Client: My target is a pentapeptide repeat-containing protein from Candidatus Saccharibacteria, possibly a single domain.

Target: MSASKSMDTSEMAVAIRNNDYAGYQRARYPAVTDGDEVVFHDEDFSDVDFAKFNMGFMVFINCNLDGAKHLSGQPITLEKCSAKGIDLRDTSTIINAKQSDLTGMLYDDQTVLANDTIGSTLTDCQLDEQATSFLRERGVTIDE

Starting minibinder: GKEEKKQNLLKIQAELLANLEIAMIDDIIFAGFLPESEEKIVKKYRRKMDWVRRVISENIARL

In silico complex, binder last:
């Protein structure tokens, strides 16, 4: 029987907000032996630089990711999030979003996105018209 | 066109799988290379990698 120690996602979120890699790793450690995904609920990640916080898979529910950046290489799932101005320039990933505000999303010619074909991947999201066209040209499914 | 979109999808797959392998190794190191922990960590990341491959395969099939 593995040691049963619940990951403190609250402590993990604080560490990420403070750009505290060591604190992030300490808080994350219990989950590395658990089979469950790390899911952040009700956290503020506005303007966070995710470059050194590699979780392999990122799930956010009712979080603020306004202006967050450096998410490349990590699948991103957003539900009921504010992600205004989320910076997806030079980003290669799979993105799924539901009921989330992506207005002001940043992108460039290095942005390469795919979505999960099994579920709606950008469902009931707020998007600029230009960003919508950009995503559809690249094969991203958008349900309105 | 279609071939360019396929190459982009394969690029995404390669980057995601490489990143998952790095994350897996980092987790094994922080768990202290304990055999029981390593087995659970490998199983966890194998599921994530399989999900990535499935998503990319389905996207390619839609081209």
């Amino acid at each position: 029987m593995s040691a049963s120690k619940s990951m403190d996602t609250s402590e993990m979120a604080v560490a990420i907000r403070n750009n505290d890699y060591a604190g992030y790793q300490r808080a994350r450690y219990p989950a590395v032996t658990d089979g469950d995904e790390v899911v952040f609920h009700d956290e503020d990640f506005s303007d966070v630089d995710f470059a050194k916080f590699n979780m392999g898979f990122m799930v956010f529910i009712n979080c603020n990711l306004d202006g967050a950046k450096h998410l490349s290489g990590q699948p991103i799932t957003l539900e009921k999030c504010s992600a205004k101005g989320i910076d997806l320039r030079d980003t290669s990933t799979i993105i799924n979003a539901k009921q989330s505000d992506l207005t002001g999303m940043l992108y460039d010619d290095q942005t390469v996105l795919a979505n999960d074909t099994i579920g709606s991947t950008l469902t009931d999201c707020q998007l600029d018209e230009q960003a919508t066209s950009f995503l559809r040209e690249r094969g991203v499914t958008i349900d309105e | 066109g279609k071939e360019e979109k396929k190459q982009n999808l394969l690029k995404i797959q390669a980057e995601l799988l490489a990143n998952l392998e790095i994350a897996m190794i980092d987790d094994i190191i922080f768990a202290g290379f304990l055999p029981e922990s390593e087995e659970k960590i490998v199983k966890k990341y194998r599921r994530k990698m399989d999900w990535v491959r499935r998503v990319i395969s389905e996207n390619i099939a839609r081209l």

Where is the site?

Consultant: The binder's two helices span a target surface running from helical Arg28 and Val32, across loops bearing Glu37, Phe57 and Gly73, to strand residues Ile94 and Val112. All structures here are predicted, and every binding outcome is computed from them, not measured.

Client: What does the binder substitution Lys48His do?

Consultant: It ranks far lower. Lys48, on helix 2, forms a salt bridge with target Glu37 and rests against target Phe57. Shorter, mostly neutral histidine may sacrifice that attraction, but this design cannot be placed reliably, so its contacts are unknown.

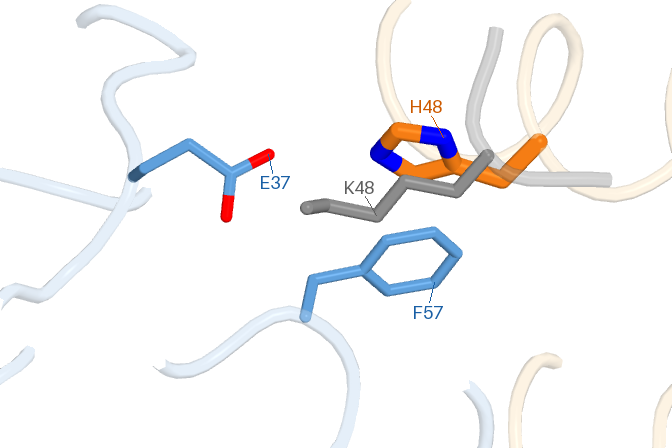
Lys48His is shown with target Glu37 and Phe57, the old side chain gray, the new orange and the target blue. These views use one predicted model apiece and draw its polar contacts as dashes; the discussion ignores those that don't recur across predictions.

Client: And Arg62Asn?

Consultant: Predicted binding is reduced. Near the end of helix 2, arginine lies against target Thr117 and hydrogen-bonds to target Thr141. Asparagine, probably too short, only grazes Thr117. Binder Lys48 also loses its salt bridge.

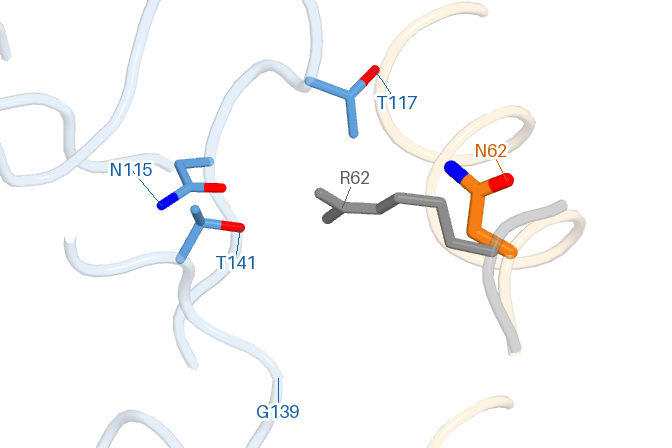
Arg62Asn appears with target Thr117 and Thr141.

Client: What about Ala23Glu + Arg62Lys?

Consultant: Predicted binding is essentially unchanged, so the starting binder remains the parent sequence. On helix 1, Glu23 improves on alanine's faint contacts, meeting target Asn54 and hydrogen-bonding to the target's Gly56 backbone. Lys62 loses arginine's hydrogen bond, so gains and losses may cancel.

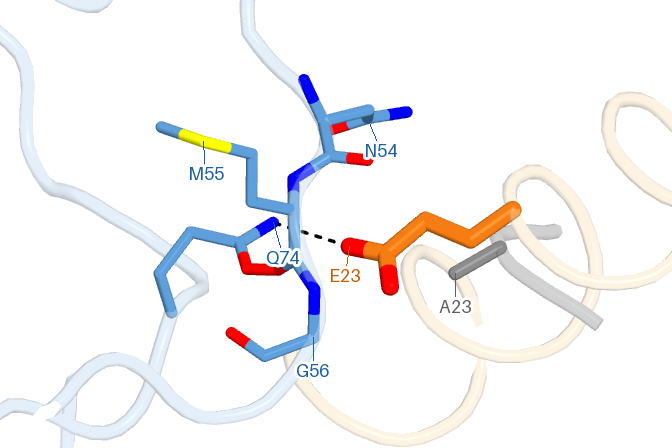
Ala23Glu appears with target Asn54 and Gly56.

Client: How does Leu16Ile fare?

Consultant: It ranks higher and enters the parent sequence. This helix 1 residue keeps target Gly73, Pro75 and Ile94 as neighbors while trading Gln74 for Thr93, and binder Val52 now meets target Phe57. Branching nearer the backbone may fit this largely nonpolar patch better.

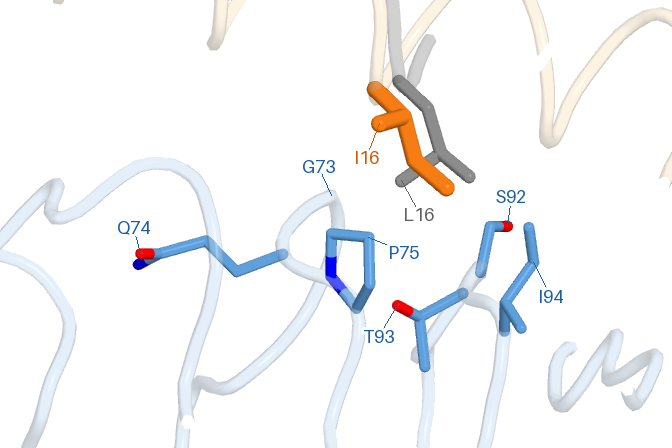
Leu16Ile is shown with target Pro75, Thr93 and Ile94.

Client: And Leu34Met?

Consultant: It ranks about the same and is not kept. Neither side chain makes lasting target contact from the binder's connecting loop.

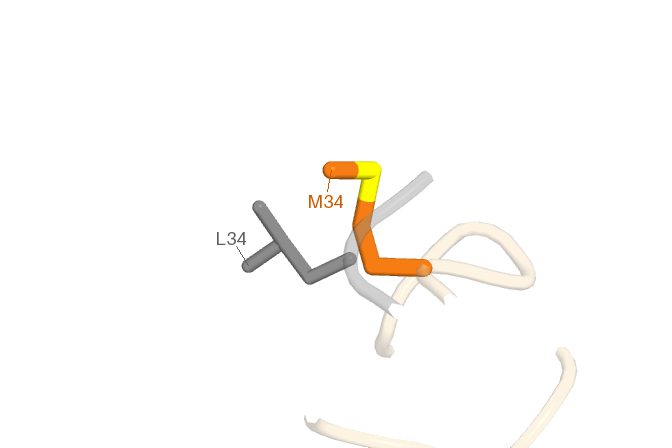
Leu34Met is shown with the old binder overlaid on the new pose and no target residue nearby.

Client: What happens with Leu9Met + Asn19Asp?

Consultant: Predicted binding is sharply reduced, and no dependable placement emerges. On helix 1, Leu9 only brushes target Ala114, whereas Asn19 hydrogen-bonds to the target's Gly73 backbone. Aspartate replaces a hydrogen-bond donor with negative charge, a plausible cost, though neither substitution is tested alone.

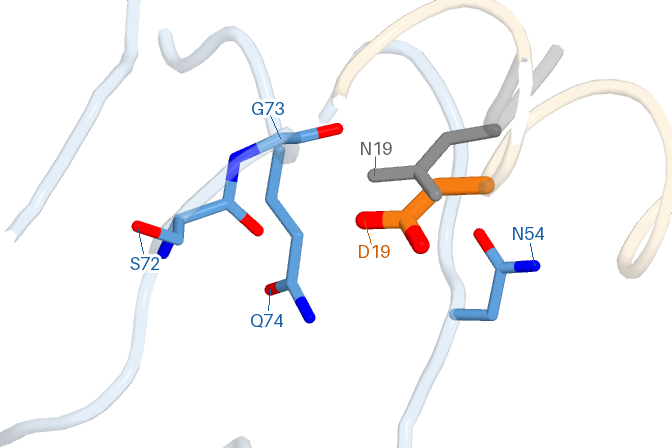
Asn19Asp appears with target Asn54, Ser72 and Gly73.

Client: And Glu15Arg + Asp27Glu?

Consultant: This helix 1 pair ranks far lower. Glu15 hydrogen-bonds to target Ser72; arginine instead lies against target Ser92. Glu27 preserves the salt bridge to target Arg28 but leaves Val32. The binder shifts, and helix 2 loses contacts with target Val32, Gly35 and Glu37, suggesting that one or both longer side chains disturb the overall fit.

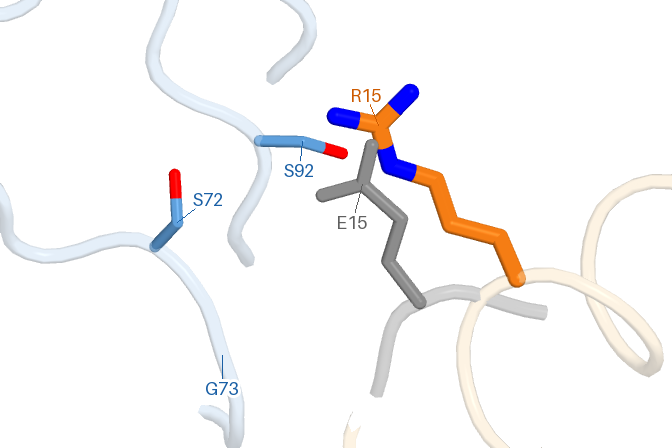
Glu15Arg is shown with target Ser72, Gly73 and Ser92.

Client: How about Lys48Arg + Asn59His?

Consultant: Together they are predicted to impair binding. Arg48 stays against target Phe57 but lacks the salt bridge to Glu37. Farther along helix 2, His59 retains the hydrogen bond to the target's Asn115 backbone and adds contacts there and at Ala114, apparently without compensating.

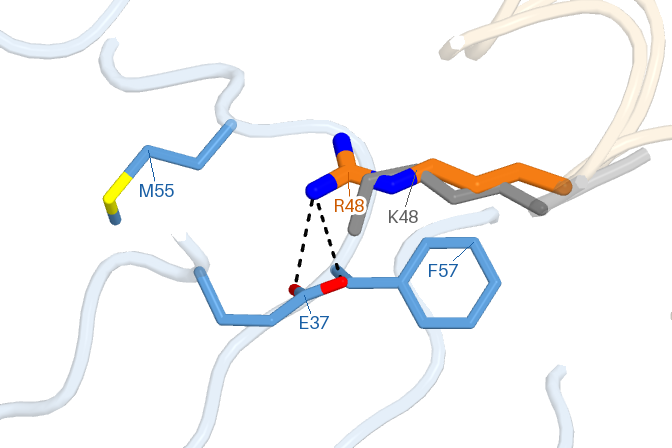
Lys48Arg appears with target Glu37, Met55 and Phe57.

Client: And Arg54Phe + Asn59Val?

Consultant: The design ranks lower. Neither residue at binder position 54 engages the target steadily. Val59 touches target Asn115, but its nonpolar side chain cannot make asparagine's hydrogen bond, which may explain the decline.

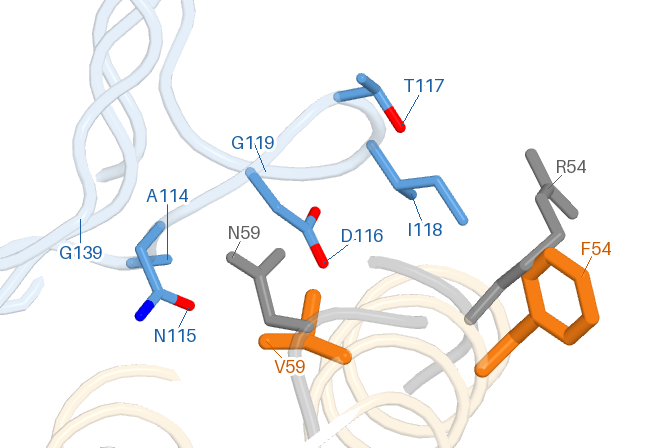
Arg54Phe + Asn59Val is shown with target Asn115, Asp116 and Ile118.

Client: What does Ile16Leu + Leu20Trp do?

Consultant: Predicted binding is reduced. Leu16 reverses an earlier gain and loses target Thr93. Bulky Trp20, a helical turn away, keeps target Phe57 but trades Gly56 for Pro75, and binder Lys48 loses its salt bridge. The reversal probably contributes; tryptophan's share is unclear.

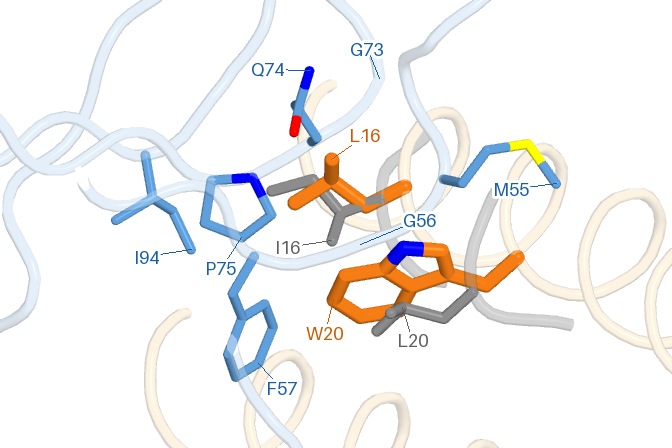
Ile16Leu + Leu20Trp appears with target Phe57, Pro75 and Ile94.

Client: And Phe30Leu + Lys48His?

Consultant: This pair is predicted to improve binding, and both join the parent sequence. On helix 1, Phe30 only skims target Tyr29 and Val32, while leucine nestles against both, plus Gln25 and Arg28. His48 hydrogen-bonds to target Glu37 and keeps Phe57, and binder Arg47 takes over the salt bridge. Histidine alone ranks far lower in the starting binder, so its effect seems to depend on context, perhaps packing from Leu30 or Ile16.

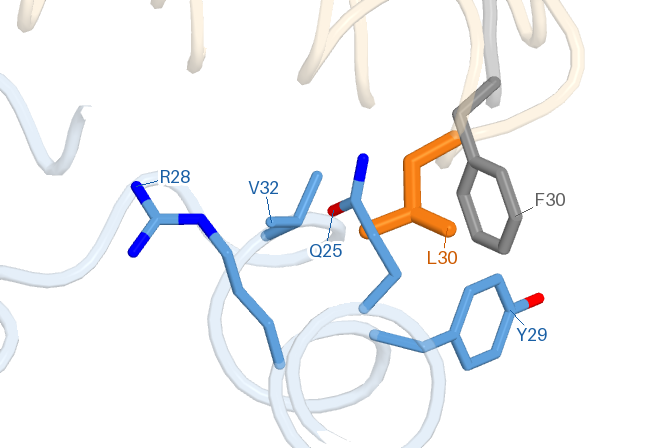
Phe30Leu is shown with target Gln25, Arg28, Tyr29 and Val32.

Client: What about Leu30Val?

Consultant: Predicted binding is about unchanged, so leucine stays. Smaller valine keeps target Tyr29 and Val32 but loses Gln25 and Arg28. A new salt bridge from binder Lys40 to target Asp34 may offset that.

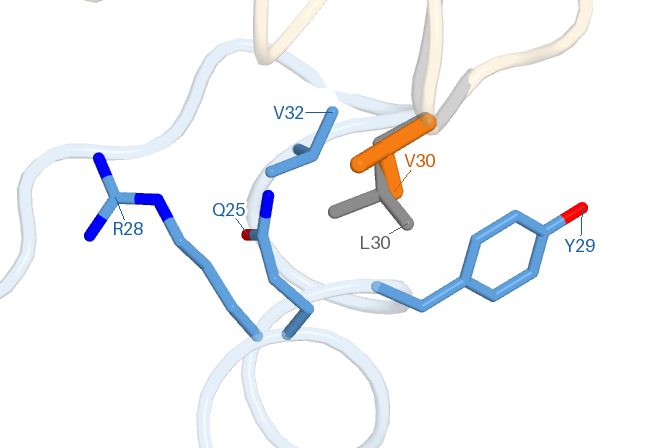
Leu30Val appears with target Gln25, Arg28, Tyr29 and Val32.

Client: And Leu9Trp + Ile41Trp?

Consultant: That ranks far lower, with no trustworthy arrangement of the complex. Leu9 has little target contact, while Ile41, on helix 2, sits against target Val32. Tryptophan could be too bulky at either position, though no new contacts are available to confirm it.

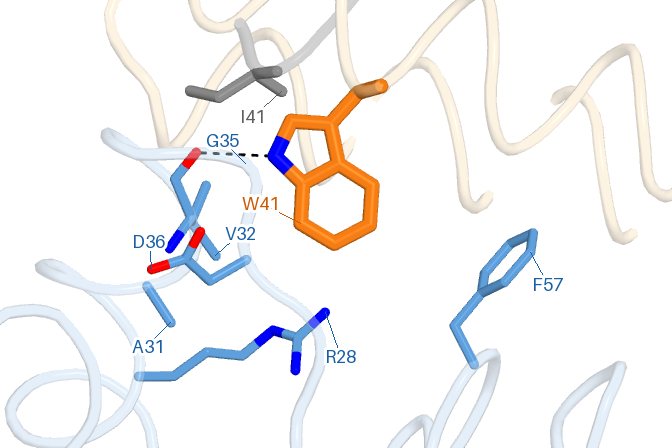
Ile41Trp is shown with target Arg28, Val32 and Gly35.

Client: How does Glu21Asp + Trp51Tyr fare?

Consultant: Predicted binding is improved, and both are carried forward. On helix 2, Tyr51 gives up tryptophan's contacts with target Pro75 and Ile94, keeps Phe57 and Asp116, and hydrogen-bonds to Asn96 and Asp116. Binder Val52 now reaches target Ile94. A hydroxyl-bearing ring seems suited to this boundary between nonpolar and polar surfaces. Binder position 21 has no lasting contact either way, but a contribution cannot be excluded.

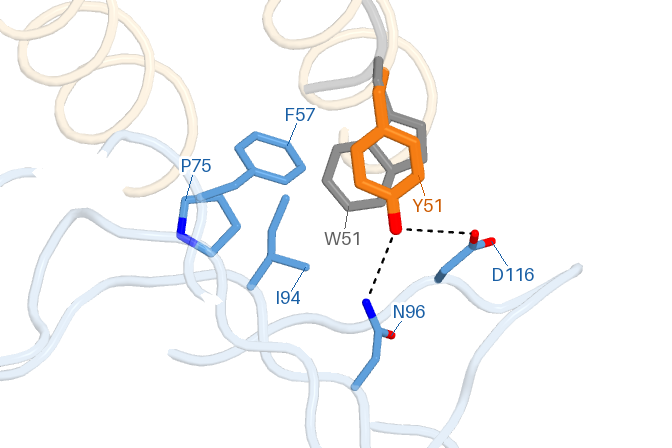
Trp51Tyr appears with target Phe57, Asn96 and Asp116.

Client: And Glu15Asp + Glu39Lys?

Consultant: They are predicted to impair binding severely, leaving the binder's placement uncertain. Shorter Asp15 may miss glutamate's hydrogen bond to target Ser72. Glu39, on helix 2, has no steady target partner, though reversing its charge could also matter.

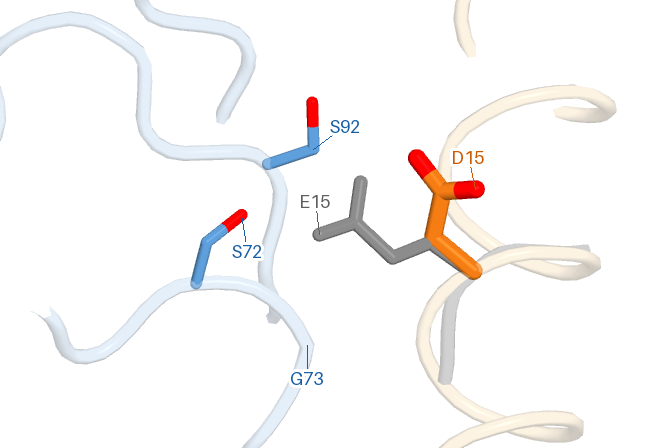
Glu15Asp is overlaid on the earlier pose, with target Ser72, Gly73 and Ser92.

Client: What about Leu34Pro + Glu36Lys?

Consultant: The ranking hardly moves, and neither is kept. These positions, in the loop and early helix 2, make no sustained target contact before or after. Binder Tyr45 loses its hydrogen bond to target Arg28, perhaps balanced by binder Lys44 moving away from that same positive residue.

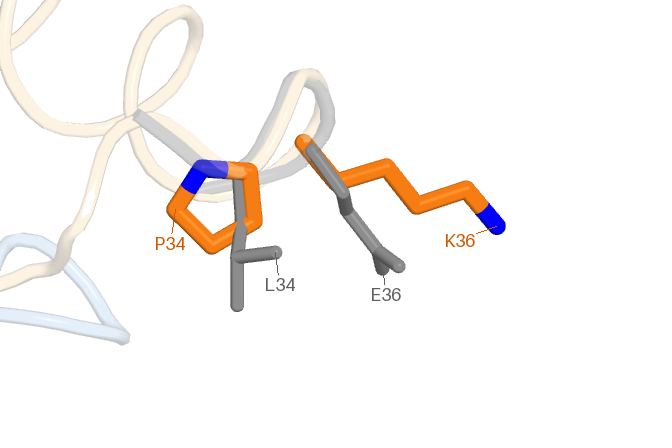
Leu34Pro + Glu36Lys is shown with no target residue nearby.

Client: Which design ranks highest overall?

Consultant: The one carrying Leu16Ile + Glu21Asp + Phe30Leu + Lys48His + Trp51Tyr. It ranks far above the start, with a confidently predicted interface.

Sequence: GKEEKKQNLLKIQAEILANLDIAMIDDIILAGFLPESEEKIVKKYRRHMDYVRRVISENIARL

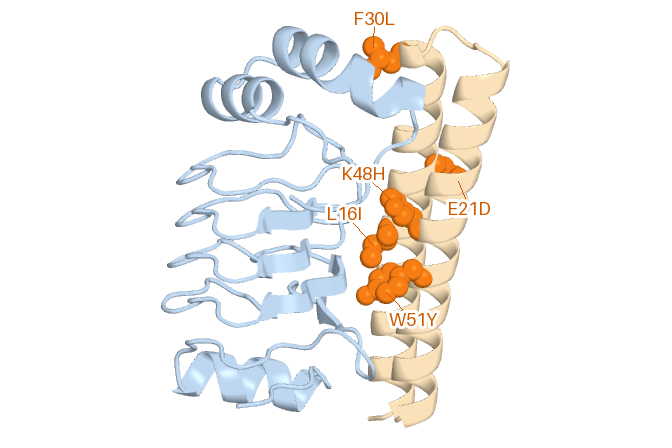
The final complex shows the target in pale blue, the binder in pale orange and the substituted side chains as orange spheres.

Client: So what does this target want from a binder?

Consultant: On helix 1, the predictions favor medium-sized hydrophobic residues: Ile12 against target Val112, Ile16 against target Pro75 and Ile94, Leu20 against target Phe57, and leucine or valine at 30 against target Tyr29 and Val32. They also favor keeping Glu15 and Asn19 for hydrogen bonds to the target's Ser72 and Gly73 loop, and Asp27 opposite target Arg28.

On helix 2, they favor Ile41 against target Val32, Tyr51 bonding to target Asn96 and Asp116, and Asn59 at the target's Asn115 backbone. Long Arg62 reaches target Thr117, and target Glu37 is best given a positive partner, either Lys48 or Arg47 alongside His48.

They disfavor His48 alone in the starting binder and asparagine at 62. Designs that replace Glu15, Asn19 or Asn59, or put tryptophan at 9, 20 or 41, also rank lower, though those warnings come from paired substitutions. The changes in the connecting loop bring no predicted gain.